Researcher: The target is a phage head protein from Pseudomonas: MDAELQSPEPPPHLCYLARQDQFWPRVELSSLRQRLAIPACISDTRLQLAGQQALAIAAREFAGWRLRLRALGYMQLADLSRHAHGRRLCTCYLRLVEHCTLRALGGDAALRGAAHD

The starting design is a 68-residue minibinder: RRRRRRLLWWLRAALRAYRAYVRYVRARSSSSSSEEIELEIEEFLRQLVGAAFILAEIDVRIEGGGDD

Modelled complex:
């Protein structure tokens, strides 16, 4: 079976968390798996659901930053990445998304239990 | 005055994000790595506060001469 022919490009919602607002950086599902050490037995669907909850939380907590940056003319948070302060802010946003995703999956203990299955 | 007001606004935004981060980092915790968690929390705060100071400076510059 030729896996390349079966999935030449996965749908965007399967590669990335769906963004409701283009201001925020994209988050790849593969990056979440790698950074959080997500066991293979946790499906992409379950991970995406947890990640979508995390995006909503992070957007709420960073809403003040979005408001002010949009007023300064920045259409995307990543537009600041050309400056050291922008890269730091993107990193902080992504770190919050990661921790919120882990929380939605049930924390470290739930991942350890899933890995034994 | 203008700088102080802008800085306070950015710092309040930083505090909100910081409190959320702390809540979520500690909620995930096993207690086995509390020093590592606290160092991560301190680094997160440093990054947010640093960004707030820099963006407050850019904020003042842009609004003062943004149409130049």

Where do they meet?

Modeller: The binder's two helices lie across a mostly helical site. Target F62, W65, L69, C92 and L96 offer a nonpolar surface, alongside polar residues such as E61, R68, H99 and D108. Every structure and outcome here is a computer prediction, not a measurement.

Researcher: The starting design is the current lead. Tell me what the binder mutations A20->R, A52->I and I54->R together do to affinity.

Modeller: They lower predicted affinity sharply. Binder A20, in helix 1, rests against target E61. In helix 2, binder A52 grazes target W65 and binder I54 meets target H85. The variant has no reliable pose, so crowding is only a guess.

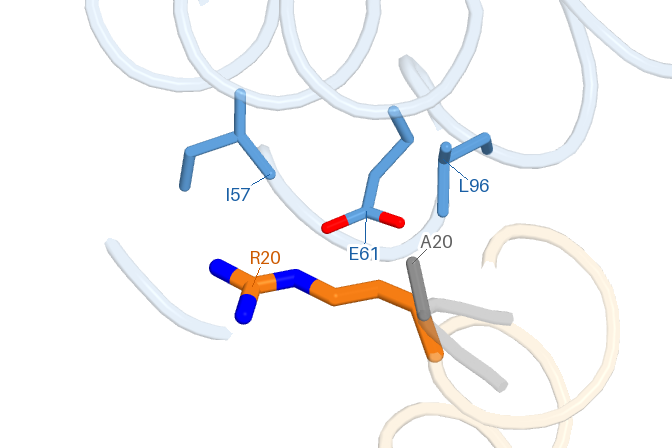
A20->R near target I57, E61 and L96, with the old side chain gray, the new one orange and target residues blue. These views use one predicted model apiece and draw its polar contacts as dashes; the text follows the consensus of the predictions, so the two can differ.

Researcher: Were the binder to carry Y21->K, how would it fare against the current lead?

Modeller: Far worse, by prediction. This helix 1 tyrosine lies against target R95, L96 and H99, hydrogen-bonding to the histidine. With lysine, no dependable pose emerges, perhaps because the ring is gone and a positive charge approaches target R95.

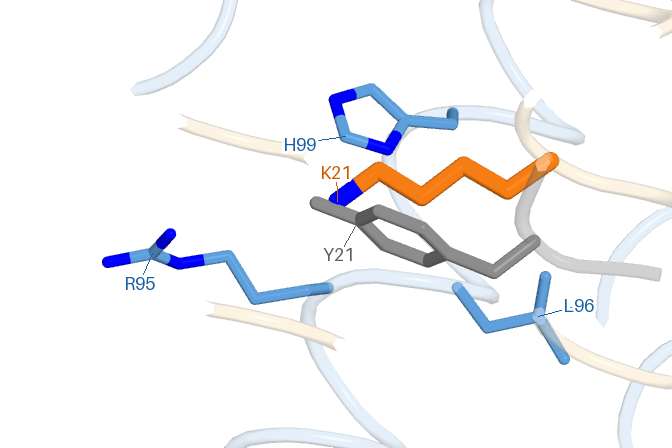
Y21->K beside target R95, L96 and H99.

Researcher: True or false: Y21->Q, V25->N and E40->Q would favor binding.

Modeller: False; they are predicted to disfavor it heavily. All three original residues touch target H99, with binder E40 hydrogen-bonding from helix 2. The variant's placement is uncertain, but small amides may cover that histidine poorly.

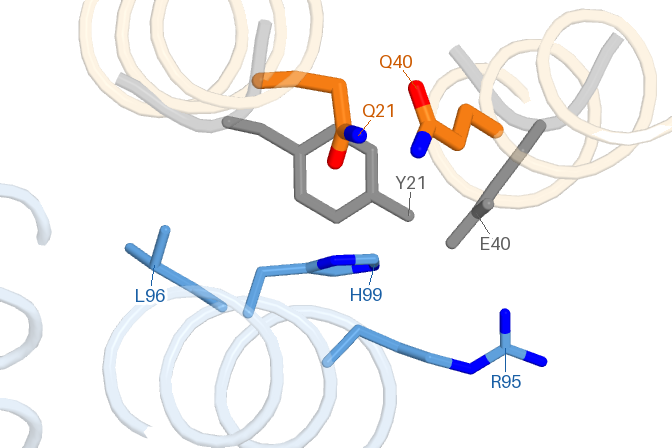
Y21->Q and E40->Q, laid onto the earlier pose, near target R95, L96 and H99.

Researcher: Can I order W9->E, A51->W and I58->N without losing binding?

Modeller: No, predicted binding drops steeply. Binder W9 covers target G64 and R68, binder A51 meets target W65, and binder I58 touches target H85. No convincing pose remains. Lost packing or excess bulk at position 51 could each be responsible.

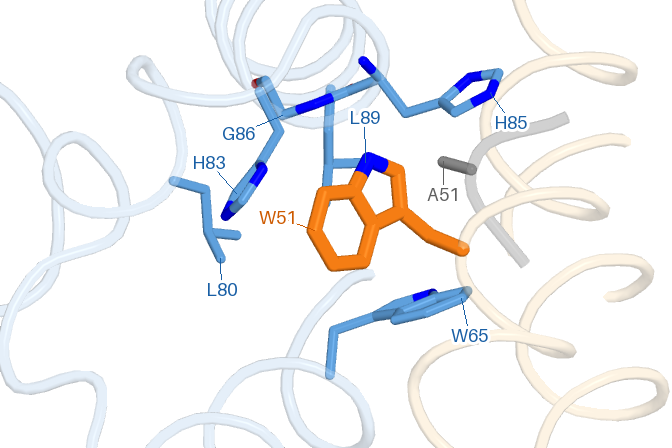
A51->W near target W65, H85 and L89.

Researcher: Does W10->A make the binder stick better?

Modeller: No, modelled binding is much worse. This helix 1 tryptophan spans target W65, R68 and L69. The alanine variant cannot be placed reliably, suggesting that the broad ring is an anchor.

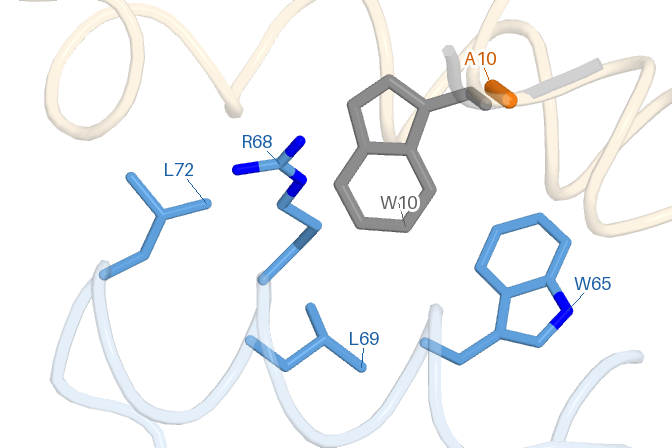
W10->A facing target W65, R68, L69 and L72.

Researcher: Should I expect D59->Y to boost binding?

Modeller: No, expect a large decline. Binder D59, in helix 2, forms a salt bridge with target R68 and touches target L72. Tyrosine removes the charge and adds bulk, but without a trustworthy pose the cause stays open.

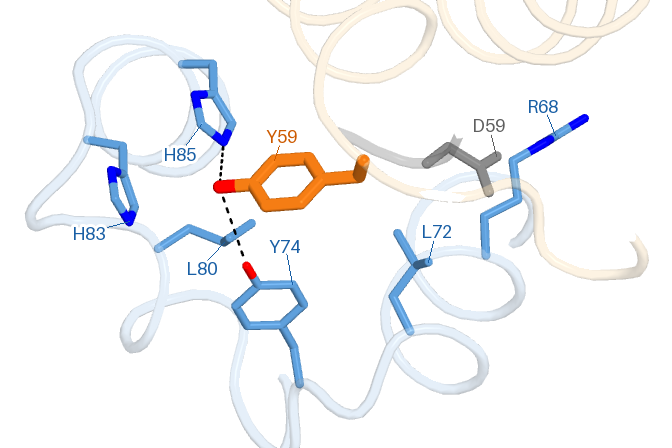
D59->Y near target R68, L72 and H85.

Researcher: Tell me what A17->R, E40->I and E63->Q do to affinity.

Modeller: They lower it in the prediction, leaving the pose unresolved. Binder A17 sits against target F62, where arginine may not fit. Isoleucine cannot reproduce binder E40's hydrogen bond to target H99, while binder E63 has no steady contact to lose.

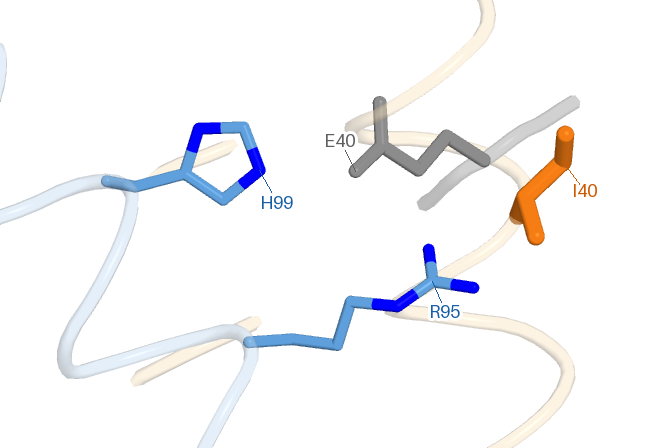
E40->I, laid onto the earlier pose, beside target R95 and H99.

Researcher: How would a binder carrying W10->L fare?

Modeller: Worse than the current lead, as computed, and without a secure pose. The setback is smaller than with alanine, so leucine may supply part of tryptophan's nonpolar cover over target W65, R68 and L69.

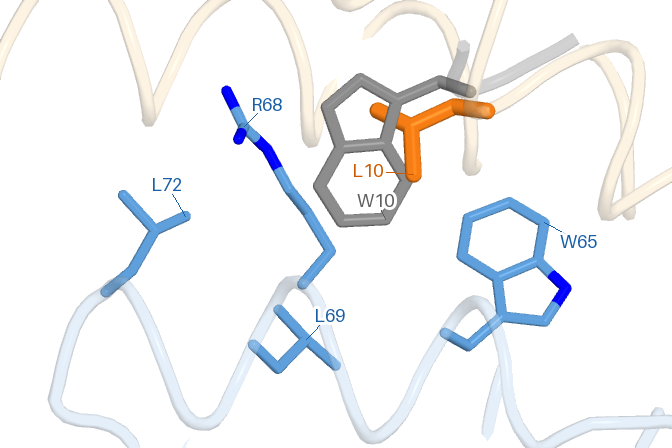
W10->L facing target W65, R68, L69 and L72.

Researcher: True or false: F44->Y would favor binding.

Modeller: True, by a large predicted margin, and this becomes the current lead. The helix 2 ring still touches target C92, but now also hydrogen-bonds to its backbone and reaches target R95. The added hydroxyl plausibly fixes the ring in place. Elsewhere, binder L48 gains target W65, while target R68 loses both its salt bridge to binder D59 and its like-charge encounter with binder R6.

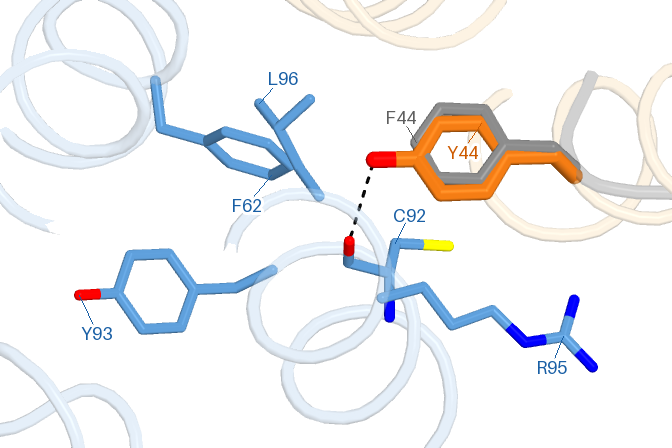
F44->Y among target F62, C92, R95 and L96.

Researcher: Can I add L55->K without losing binding?

Modeller: No, binding is predicted to drop. Leucine in helix 2 nestles against target W65, L69 and H85, whereas lysine touches target L72 instead. Binder A13 also loses its backbone hydrogen bond to target W65. Despite new contacts nearby, this patch seems to prefer a nonpolar side chain.

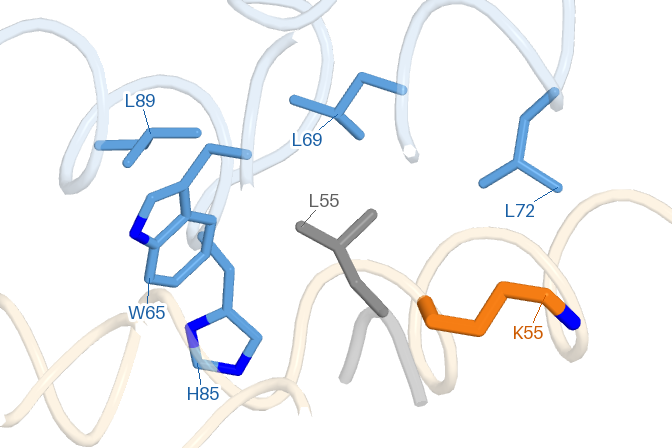
L55->K near target W65, L69, L72 and H85.

Researcher: Do A14->S, E43->D and Y44->V make it stick better?

Modeller: No, computed binding is far worse, with no clear pose. Valine lacks the ring and hydroxyl that engage target C92, and serine puts a polar group by target W65. Binder E43 has no steady contact, making the other mutations likelier causes.

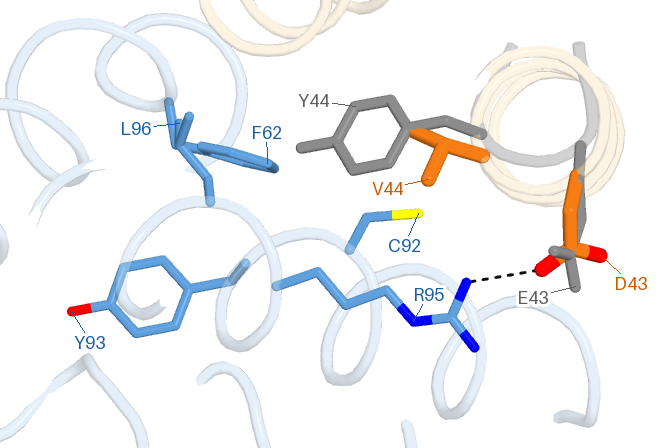
Y44->V and E43->D with target F62, C92 and R95.

Researcher: Should I expect a boost from W10->F, A17->L and Q47->E?

Modeller: No, expect a steep decline. Phenylalanine keeps target W65 and R68 but loses L69 and L72. Leucine reaches beyond target F62 to E61 and W65, and glutamate retains target R88 and C92. The smaller ring or bulkier leucine may disturb the fit, but this trial cannot separate the three mutations.

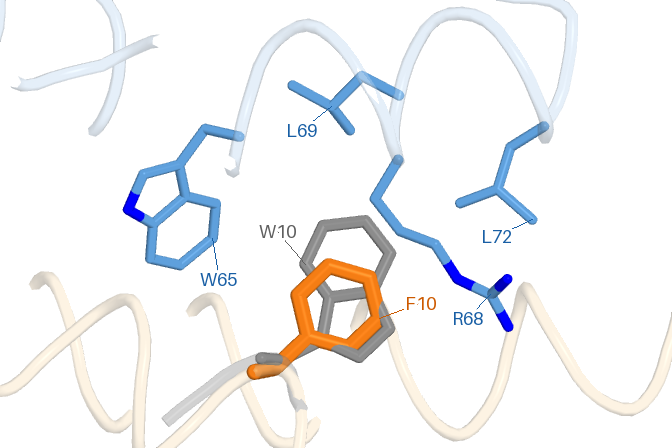
W10->F facing target W65, R68, L69 and L72.

Researcher: Tell me what A13->Q, Y44->E and L48->K do to affinity.

Modeller: They greatly lower predicted affinity, and no reliable pose survives. Binder A13 fits against target G64 and W65, while binder Y44 and L48 both meet target C92. Charges probably suit that nonpolar surface poorly, and glutamine may be too large.

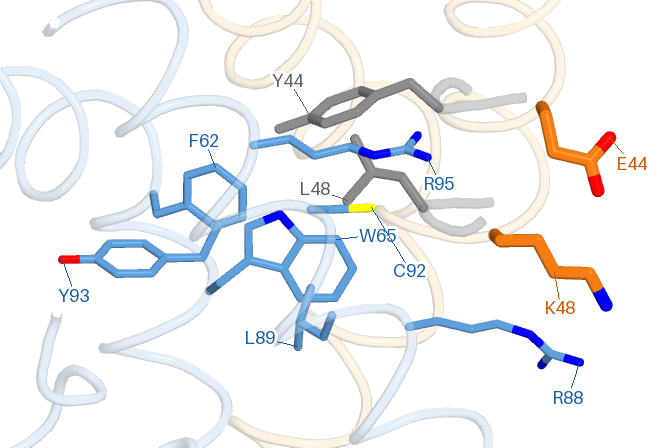
Y44->E and L48->K, laid onto the earlier pose, near target F62, W65 and C92.

Researcher: Were it to carry L48->Y, how would it fare?

Modeller: Far worse than the current lead, by prediction. This helix 2 leucine fits among target F62, W65 and C92. Tyrosine leaves the placement uncertain, possibly because its rigid ring and hydroxyl overfill that space.

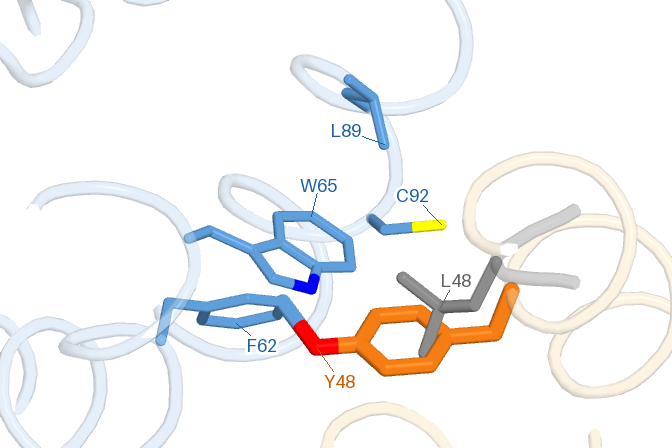
L48->Y among target F62, W65, L89 and C92.

Researcher: True or false: R16->M, R28->K and Q47->M would favor binding.

Modeller: False; modelled binding falls sharply. In helix 1, binder R16 and R28 form salt bridges with target E61 and D108 respectively, and their replacements hardly reach the target. Binder M47 adds target T91 to the existing R88 and C92 contacts. The lost helix 1 contacts may matter, though no mutation is isolated.

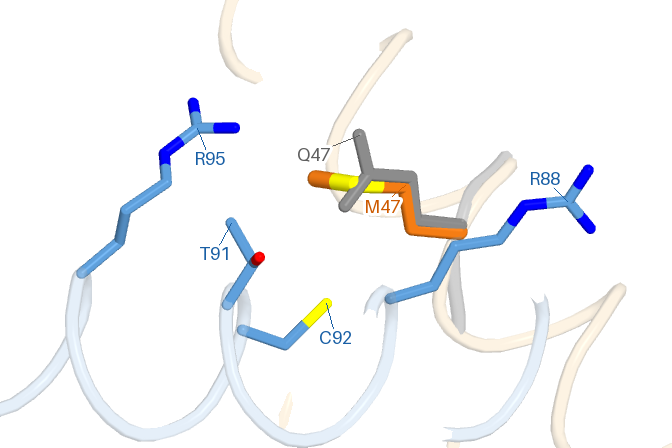
Q47->M beside target R88, T91 and C92.

Researcher: Can I order Y21->E, R28->Y and E40->V without losing binding?

Modeller: No, a large loss is predicted, with no settled pose. Binder Y21 covers target R95 and H99, which binder E40 only brushes, and binder R28 pairs with target D108. Every trial replacing binder Y21 fares badly, suggesting that its ring matters.

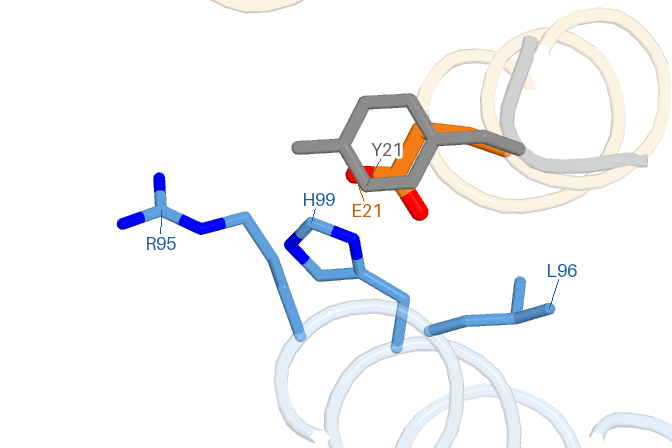
Y21->E beside target R95, L96 and H99.

Researcher: Do R28->S, S29->T and E42->Q make it stick better?

Modeller: Yes, predicted binding improves, and all three join Y44 in the current lead. Binder S28 gives up the salt bridge to target D108 but bonds with it backbone to backbone, hydrogen-bonds to target H99, and touches target L102 and R103. Binder S30, in the loop, also gains hydrogen bonds to target D108, so a shorter side chain may let the loop approach. Binder T29 only skims the target and Q42 makes no steady contact, but credit belongs to the set.

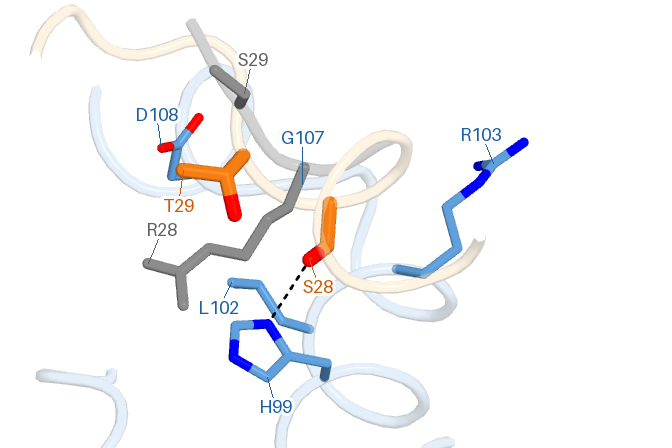
R28->S and S29->T near target H99, L102, R103 and D108.

Researcher: Should I expect A13->S, Y24->Q and G50->A to boost binding?

Modeller: No, expect a decline. Binder S13 still touches target W65 but loses the backbone hydrogen bond to it and the contact with target G64. Binder Q24 loses target I57 and hydrogen-bonds to target R103, while binder A50 merely grazes target H85 and R88.

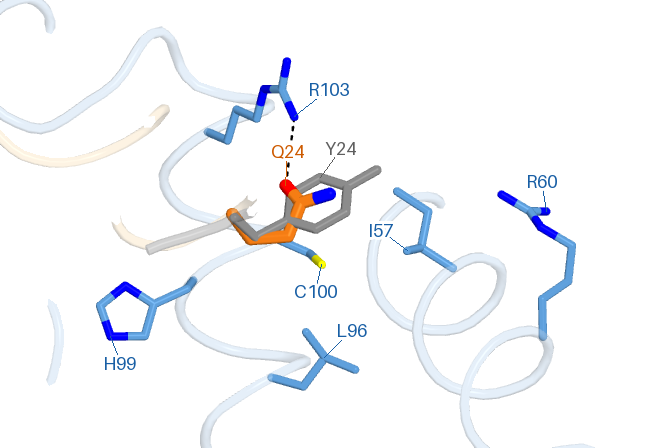
Y24->Q near target I57, L96, H99 and R103.

Researcher: Tell me what Y24->Q alone does to affinity.

Modeller: It leaves predicted affinity about unchanged, so the current lead stays. Glutamine keeps target L96, H99 and C100, and its hydrogen bond to target R103 may offset the lost ring packing. The previous decline therefore probably involves A13->S or G50->A.

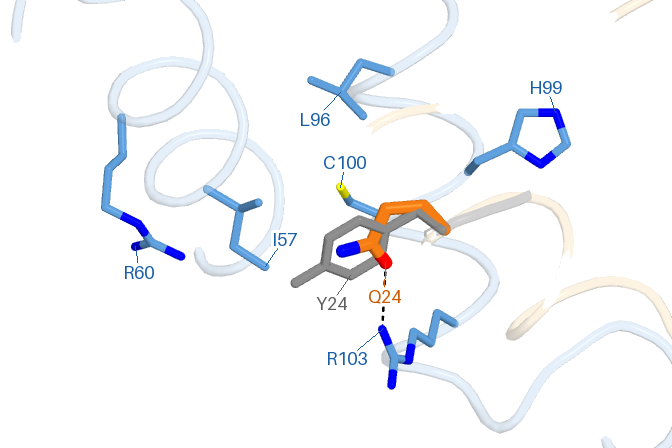
Y24->Q with target L96, H99, C100 and R103.

Researcher: Which design comes out best overall?

Modeller: The one carrying F44->Y, R28->S, S29->T and E42->Q, which has a confidently modelled interface and is predicted to bind far better than the start: RRRRRRLLWWLRAALRAYRAYVRYVRASTSSSSSEEIELEIQEYLRQLVGAAFILAEIDVRIEGGGDD

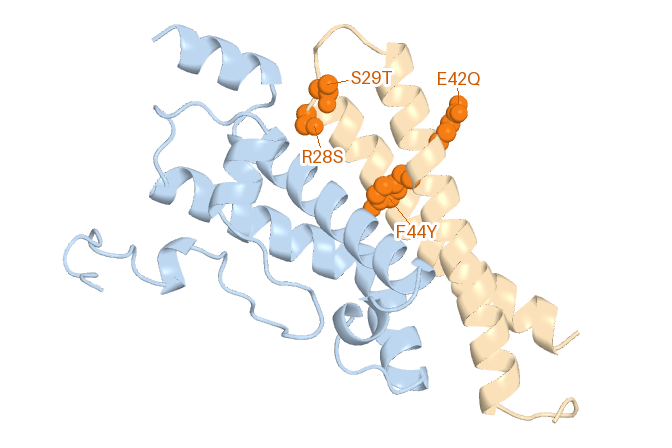
The final complex, with the target pale blue, the binder pale orange and side chains that differ from the start as orange spheres.

Researcher: What does this target want from a binder?

Modeller: The predictions favor a nonpolar core with well-placed hydrogen bonds. On binder helix 1, that means tryptophan at 10 over target W65 and L69, and tyrosine at 21 against target H99. On helix 2, it means tyrosine at 44 bonding to the backbone of target C92, with leucines at 48 and 55 beside target W65.

Combined mutations suggest, less firmly, keeping binder 13 and 17 small, retaining binder R16 opposite target E61, and using serine at binder 28 near target D108. Binder 24 accepts tyrosine or glutamine. The predictions disfavor shrinking binder W10, putting lysine at 21 or 55, and putting tyrosine at 48 or 59.